Side-chain changes in a minibinder against a bacterial Dabb family protein

The target, a bacterial Dabb family protein: MIRHVIMLKLHEFADGCDKQTNARRVKEMMEAMRGNVAGLHSFEVGINQLDGPQAFDVVLISTLESWEALEAYRVHPLHLEVVELLKKVRSDRVVVDWEIAAT

The starting design, an 88-residue minibinder: GYREKGRKLLKRIKEKYEPNENYTAKNLRPLSTSPIAMSLGGGSTVAVYYDKKKDLYLVVELDKDYDLDIYVVDEEDYEEMKNLIENR

The predicted pose of the binder on its target:
């Protein structure tokens, strides 16, 4: 299985909304993927609640069945809708992907 | 390997076609429950879709910068990309 973790920093104002509103929009759209993408096993979205100079704003923690499932996930239409919103509102993105035990 | 072949084929597609402005992520949603896709390396992913309703063949790229490009291509280019993905 593959653990896929993304952390996002959002603009203070983008797409007509403030950061807090955009974080909720991103989370809501990411939550639409839960249970609707083949090979997506676990799925958790968090909005940061502790401010700081090193803090990011949104985290996605997910598990994909395989590297092939991760490739299909990246271009799945539901994920592409998330990507379209993120292009408008994110100022930074970091990612880590690694293999984990199936159990 | 297949990633290099995929990058070369995608380059030919980009030289032959312009990104189609009439397709968006929402338009792709009804077309597939399991996209035929592969990594090209460097954070880039390519996929193929077939729009049965319009009889249109699509090549989709999501690059390392999260730029989404959707190309309407002829059947021959679609089949070449699809076969490359399926035989990797």
């Amino acid at each position: 299985m593959i653990r896929h973790v993304i952390m996002l920093k959002l603009h203070e104002f983008a797409d007509g909304c403030d950061k807090q509103t955009n974080a909720r929009r991103v989370k809501e759209m990411m939550e639409a993927m839960r249970g609707n993408v083949a090979g997506l096993h676990s799925f958790e979205v968090g909005i940061n609640q502790l401010d700081g100079p090193q803090a990011f704003d949104v985290v996605l923690i997910s598990t994909l069945e395989s590297w092939e499932a991760l490739e299909a996930y990246r271009v799945h239409p539901l994920h592409l809708e998330v990507v379209e919103l993120l292009k408008k509102v994110r100022s930074d993105r970091v990612v880590v992907d690694w293999e984990i035990a199936a159990t | 390997g297949y990633r290099e072949k995929g990058r070369k084929l995608l380059k030919r597609i980009k030289e032959k076609y312009e990104p189609n402005e009439n397709y968006t992520a929402k338009n792709l949603r009804p077309l597939s429950t399991s996209p035929i896709a592969m990594s090209l390396g460097g954070g880039s992913t390519v996929a193929v879709y077939y729009d049965k309703k319009k009889d249109l063949y699509l090549v989709v790229e999501l690059d390392k910068d999260y730029d989404l490009d959707i190309y309407v291509v002829d059947e021959e280019d679609y089949e070449e990309m699809k076969n490359l993905i399926e035989n990797r």

The site was mostly helical, running from the target's Glu68 to Lys87 and on to Arg90 and Arg93. It mixed nonpolar residues (Val75, Pro77, Leu80, Val83) with acidic and basic ones, and the binder met it with its second helix, strands and loops. Every structure and outcome here reflects a computer prediction, not a laboratory measurement. Each round changed only the binder and was compared with the running best.

1. Arg3Lys in the first helix and Ser44Ala in the second strand left predicted affinity about level. Lys3 lost a faint contact with the target's Glu71, while Ala44 just brushed its Arg74. Both positions seemed peripheral, and the starting design remained the running best.

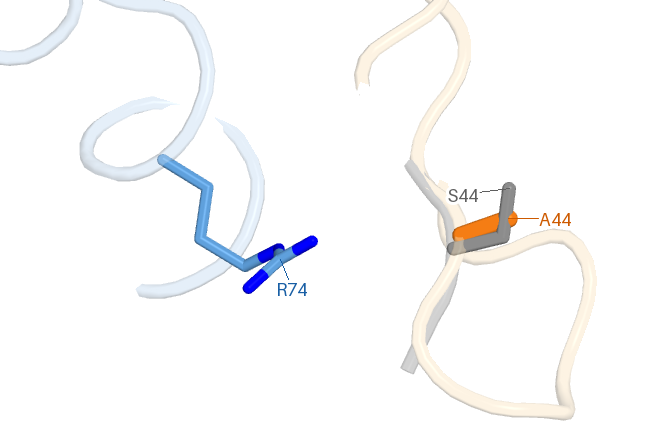
Ser44Ala beside the target's Arg74, with the old side chain in gray, the new one in orange and target residues in blue. Each close-up shows one of several predicted models, with close polar atoms joined by dashes; a bond that most other predictions lack is treated as absent in the text.

2. Ser32Ala in the second helix and Tyr66Arg in the fourth strand were predicted to boost binding, and both were kept. Ala32 began to graze the target's His76 and Pro77. Arg66 preserved the packing on target Val83 and Arg93 and traded a hydrogen bond to Arg93 for one to His79. Its long, flexible chain may have suited this spot despite the like charges of target Arg74 and Arg93.

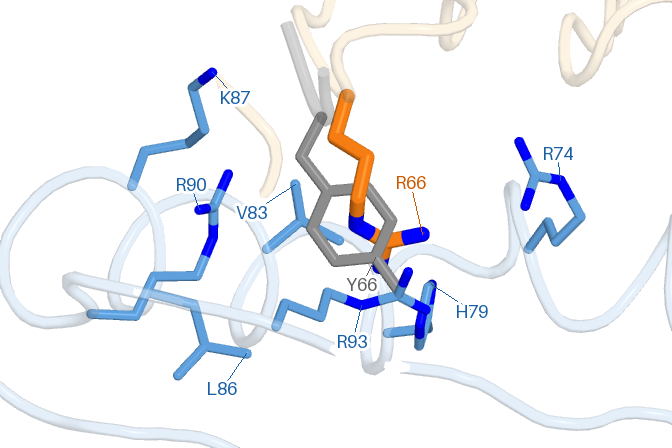
Tyr66Arg among the target's Arg74, His79, Val83 and Arg93.

3. With Arg29Trp in the second helix and Leu68Asn in the fourth strand, predicted affinity fell sharply, and no reliable complex emerged. Arg29 had lain against the target's Leu78 and formed a salt bridge with Glu81, which tryptophan cannot do. Polar asparagine was probably a poor substitute for leucine against target Leu80. Neither change was kept.

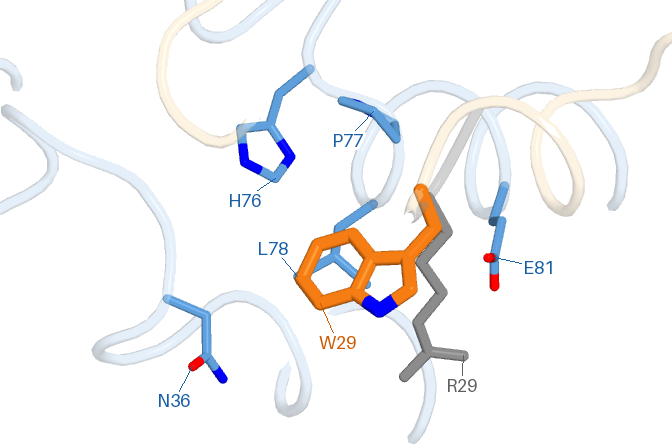
Arg29Trp near the target's Leu78 and Glu81.

4. Ala32Gly and Ala47Pro had a strongly negative predicted effect and were discarded. The binder's placement became uncertain. Ala47, in the second strand, had rested on the target's Val75. Proline lacks the backbone hydrogen used in strand pairing, and glycine can loosen a helix, so the fold may have suffered.

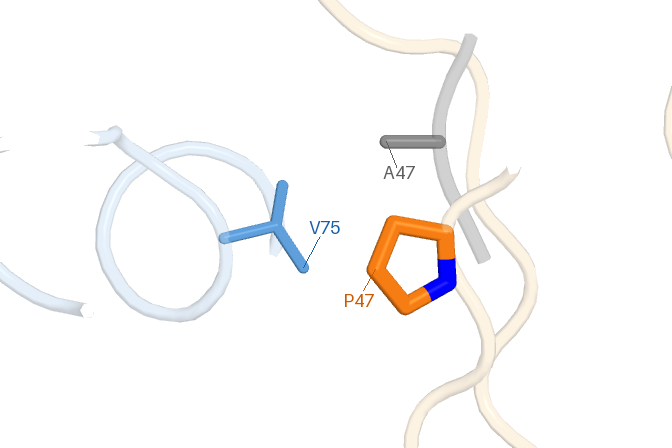
Ala47Pro beside the target's Val75.

5. Leu28Tyr in the second helix, with Ser44Lys and Tyr49Thr in the second strand, was expected to reduce affinity greatly. No trustworthy arrangement was found, and all were dropped. Leu28 and Tyr49 had both packed against the target's Pro77, so enlarging one and shrinking the other may have spoiled that fit. Lys44 also introduced positive charge near target Arg74.

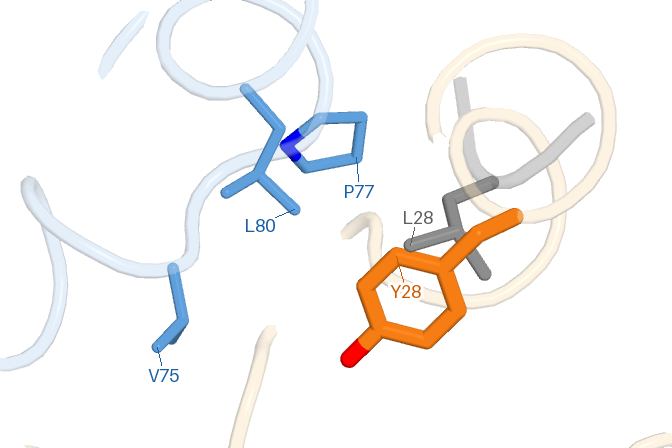
Leu28Tyr near the target's Val75, Pro77 and Leu80.

6. Leu68Ile alone raised predicted affinity and joined the running best. Leucine had packed on the target's Leu80, whereas isoleucine also reached Val83 and Glu84. Branching near the backbone suits a strand and apparently covered this patch better, even though binder Arg66 lost its hydrogen bond to target His79.

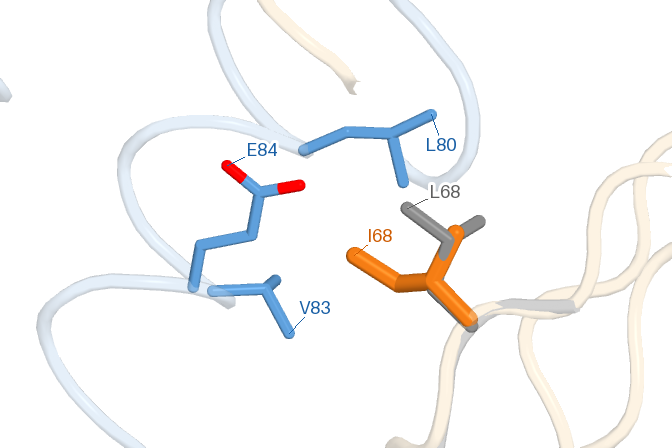
Leu68Ile against the target's Leu80, Val83 and Glu84.

7. Pro35Ala in a loop, Ala37Leu in the first strand and Arg66Gln were predicted to diminish binding. Ala35 lost proline's contacts with the target's Val75 and His76, and Gln66 no longer lay on Val83. Leu37 pressed more firmly on target Glu71, Ala72 and Val75, but evidently did not compensate. The running best stood.

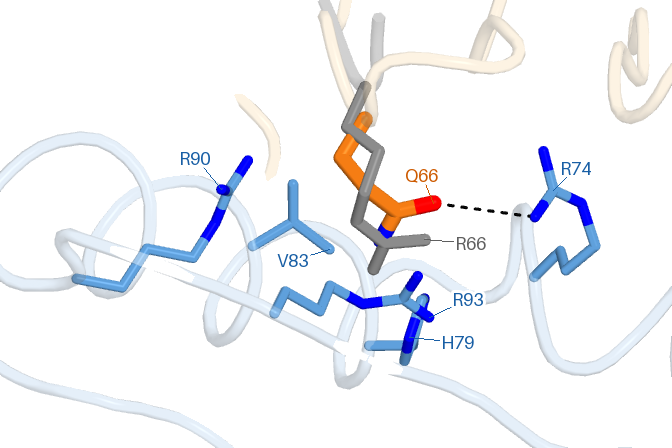
Arg66Gln near the target's Arg74, Val83 and Arg93.

8. The predicted effect of Thr45Met in the second strand and Arg88Lys at the binder's end was strongly negative, so both were dropped. Methionine still packed against the target but could not replace threonine's hydrogen bonds to Glu71 and Arg74. Lys88 gained a salt bridge with target Glu71, leaving the lost hydroxyl the likelier cause.

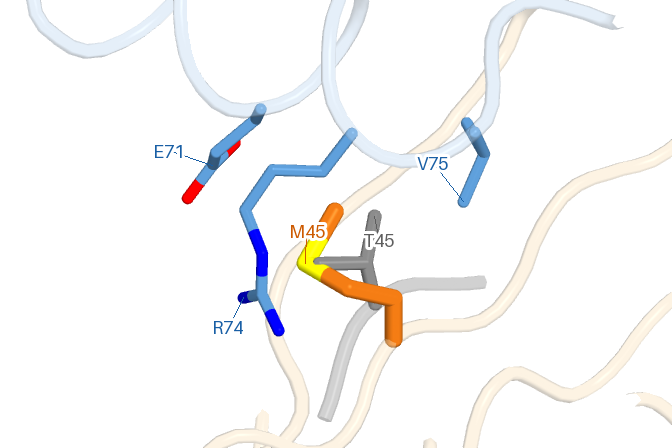
Thr45Met against the target's Glu71, Arg74 and Val75.

9. Predicted affinity fell steeply with Lys26Arg in the second helix, Tyr49Asp and Arg66Met, and none was retained. Arg26, like lysine, only skimmed the target's Glu81. Asp49 lost both the packing on target Pro77 and the hydrogen bond to Val75's backbone, while Met66 held Val83 but left Arg93. A short, charged side chain probably made a poor partner for the proline ring.

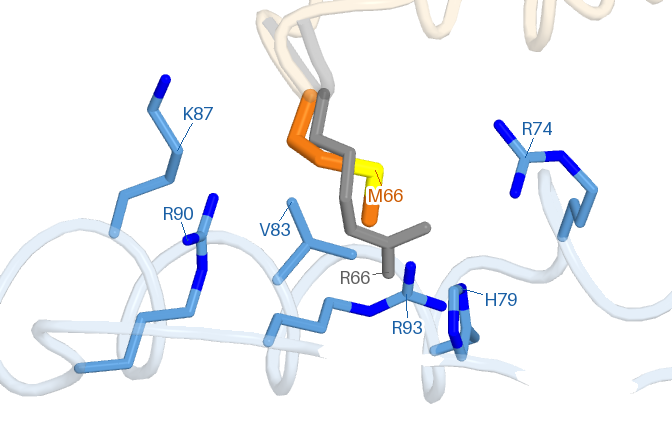
Arg66Met near the target's Val83 and Arg93.

10. Lys26Arg returned with Tyr49Phe and, in the third helix, Met81Phe. The set was expected to enhance affinity and became the running best. Phe49 stayed on the target's Pro77 without the hydrogen bond to Val75, suggesting that the ring mattered more than the hydroxyl. Arg26 remained marginal and Phe81 made no lasting target contact, so the contacts did not clearly explain the gain.

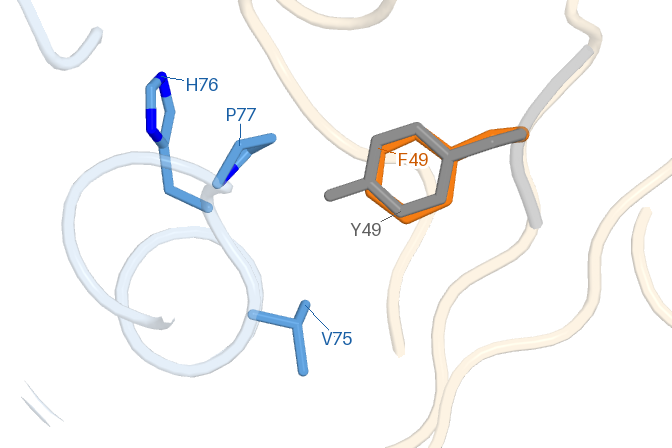
Tyr49Phe beside the target's Val75, His76 and Pro77.

11. Arg29Ala alone was predicted to diminish binding and was not kept. Alanine lost the packing on the target's Leu78 and the salt bridge with Glu81, merely grazing Pro77 and Glu81. As in round 3, arginine's combination of length and positive charge appeared valuable here.

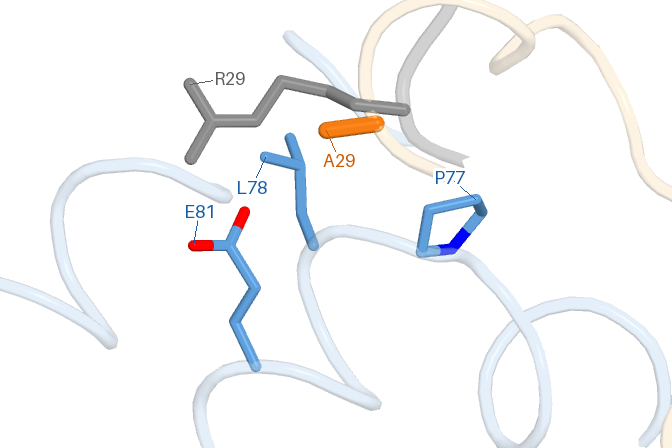
Arg29Ala near the target's Pro77, Leu78 and Glu81.

12. For Arg26Pro, Thr45Ser and Arg66Asp, the predicted effect was negative, leaving the running best unchanged. Ser45 kept the hydrogen bond to the target's Arg74 but lost the packing on Arg74 and Val75. Asp66 formed a salt bridge with target Arg90 while leaving Arg93. Pro26 touched target Glu81 but may have distorted its helix, as neighboring Ala25 lost a backbone hydrogen bond to target Glu84.

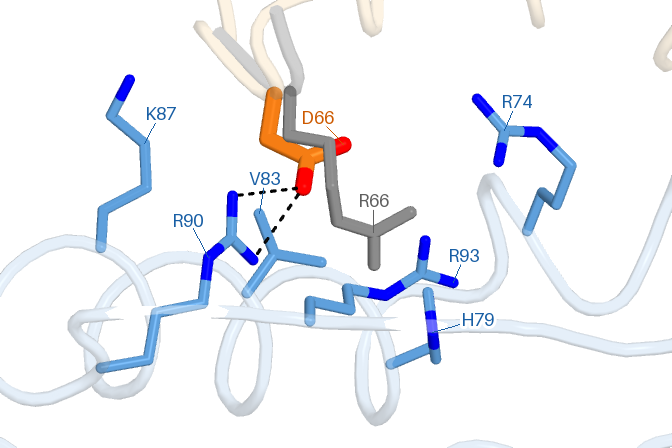
Arg66Asp among the target's Val83, Lys87, Arg90 and Arg93.

13. Predicted affinity rose with Pro35Leu and Ala47Gly, and both were carried forward. Leu35 kept the contacts with the target's Val75 and His76 and added Ala72, while Gly47 largely withdrew from Val75. Broader nonpolar coverage from the loop was a plausible cause, perhaps with glycine making room, but neither change was tried alone.

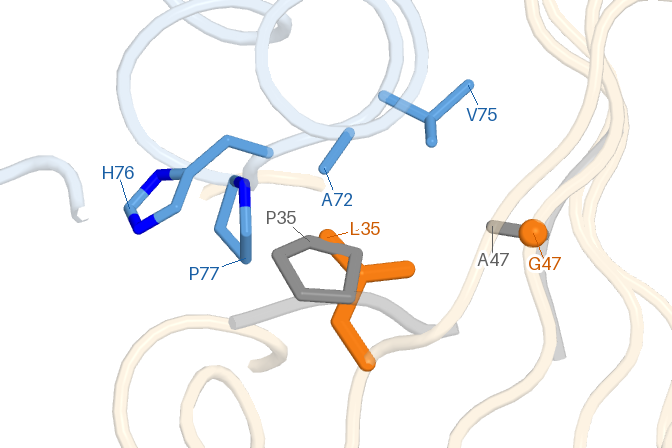
Pro35Leu and Ala47Gly around the target's Ala72, Val75 and His76.

14. Leu62Phe in the third strand and Arg66Met were expected to reduce affinity, and were set aside. Phe62 extended from the target's Arg74 to His79, Leu80 and Val83. Met66 kept target Val83 and exchanged Arg93 for Leu86, Lys87 and Arg90. Wider packing and relief of charge repulsion should have helped, so the contacts offered little explanation.

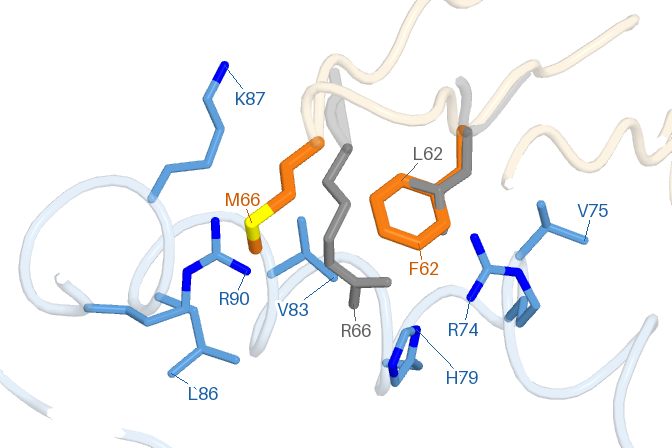
Leu62Phe and Arg66Met near the target's Arg74, His79, Val83 and Leu86.

15. Ala25Lys in the second helix and the reversion Arg66Tyr lowered predicted affinity, and the running best stayed. Lys25 added a salt bridge with the target's Glu84, and Tyr66 made hydrogen bonds to Arg74 and Arg93. Binder Arg26 stopped packing on target Glu81, but otherwise the contacts left the decline unexplained.

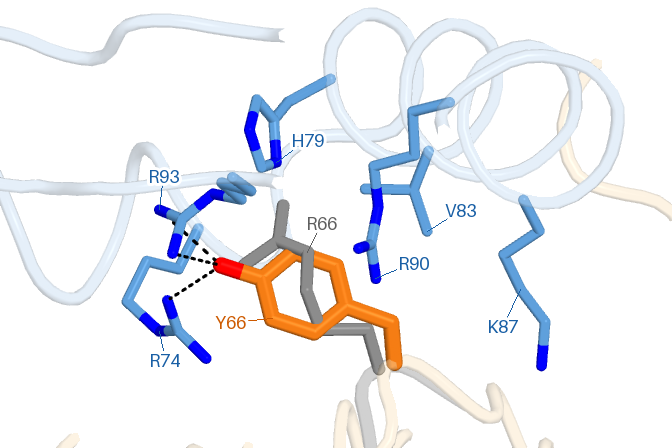
Arg66Tyr among the target's Arg74, Val83, Lys87 and Arg93.

16. Arg26Asp and Leu28Met had an essentially neutral predicted effect and were not adopted. Met28 packed on the target's Pro77 as leucine had. Asp26 replaced a salt bridge to target Glu81, which Arg26 had by then formed, with a like-charge pairing. That bridge therefore seemed to contribute little.

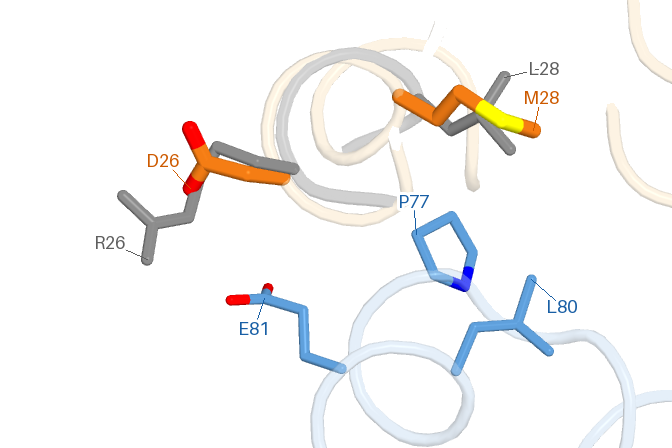
Arg26Asp and Leu28Met near the target's Pro77, Leu80 and Glu81.

17. Leu35Phe, Ala37Val and, in the third strand, Val60Pro were predicted to diminish binding severely. They gave no dependable complex and were dropped. Larger side chains at 35 and 37 may have crowded the target's Ala72, which both had touched. Val60 had only grazed target Leu80, but proline could have disrupted its strand.

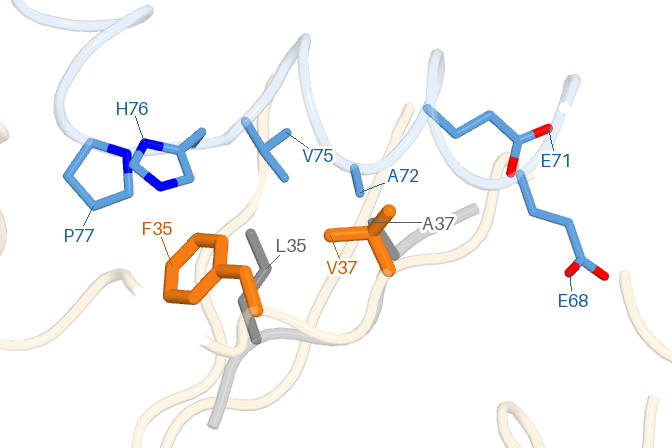
Leu35Phe and Ala37Val near the target's Ala72, Val75 and His76.

The best design overall came from round 13: GYREKGRKLLKRIKEKYEPNENYTARNLRPLATSLIAMSLGGGSTVGVFYDKKKDLYLVVELDKDRDIDIYVVDEEDYEEFKNLIENR

It carried Lys26Arg, Ser32Ala, Pro35Leu, Ala47Gly, Tyr49Phe, Tyr66Arg, Leu68Ile and Met81Phe. Its interface was modelled with confidence, and its predicted binding was far stronger than the starting design's.

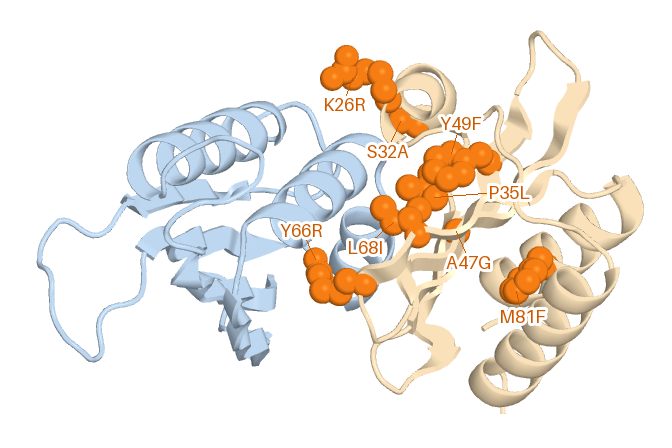
The final complex, with the target in pale blue, the binder in pale orange and side chains that differ from the start as orange spheres.

The predictions favored nonpolar cover along the target's helical surface: binder Leu35 over target Ala72, Val75 and His76, binder Phe49 and a leucine or methionine at 28 on target Pro77, and binder Ile68 on target Leu80 and Val83. Among polar residues, they favored binder Arg29 reaching target Leu78 and Glu81, and binder Thr45 offering both a hydroxyl to target Arg74 and packing on Val75. Arginine was also preferred at binder position 66 despite its basic surroundings, although it was never changed alone. Only the preferences at 29 and 68 rested on single changes.

The predictions argued against prolines within the binder's strands or second helix, short polar residues at 49 or 68, and extra bulk at 37, all judged from combined changes. They also cautioned against trusting an added salt bridge or wider packing, since both appeared in designs with lower predicted affinity.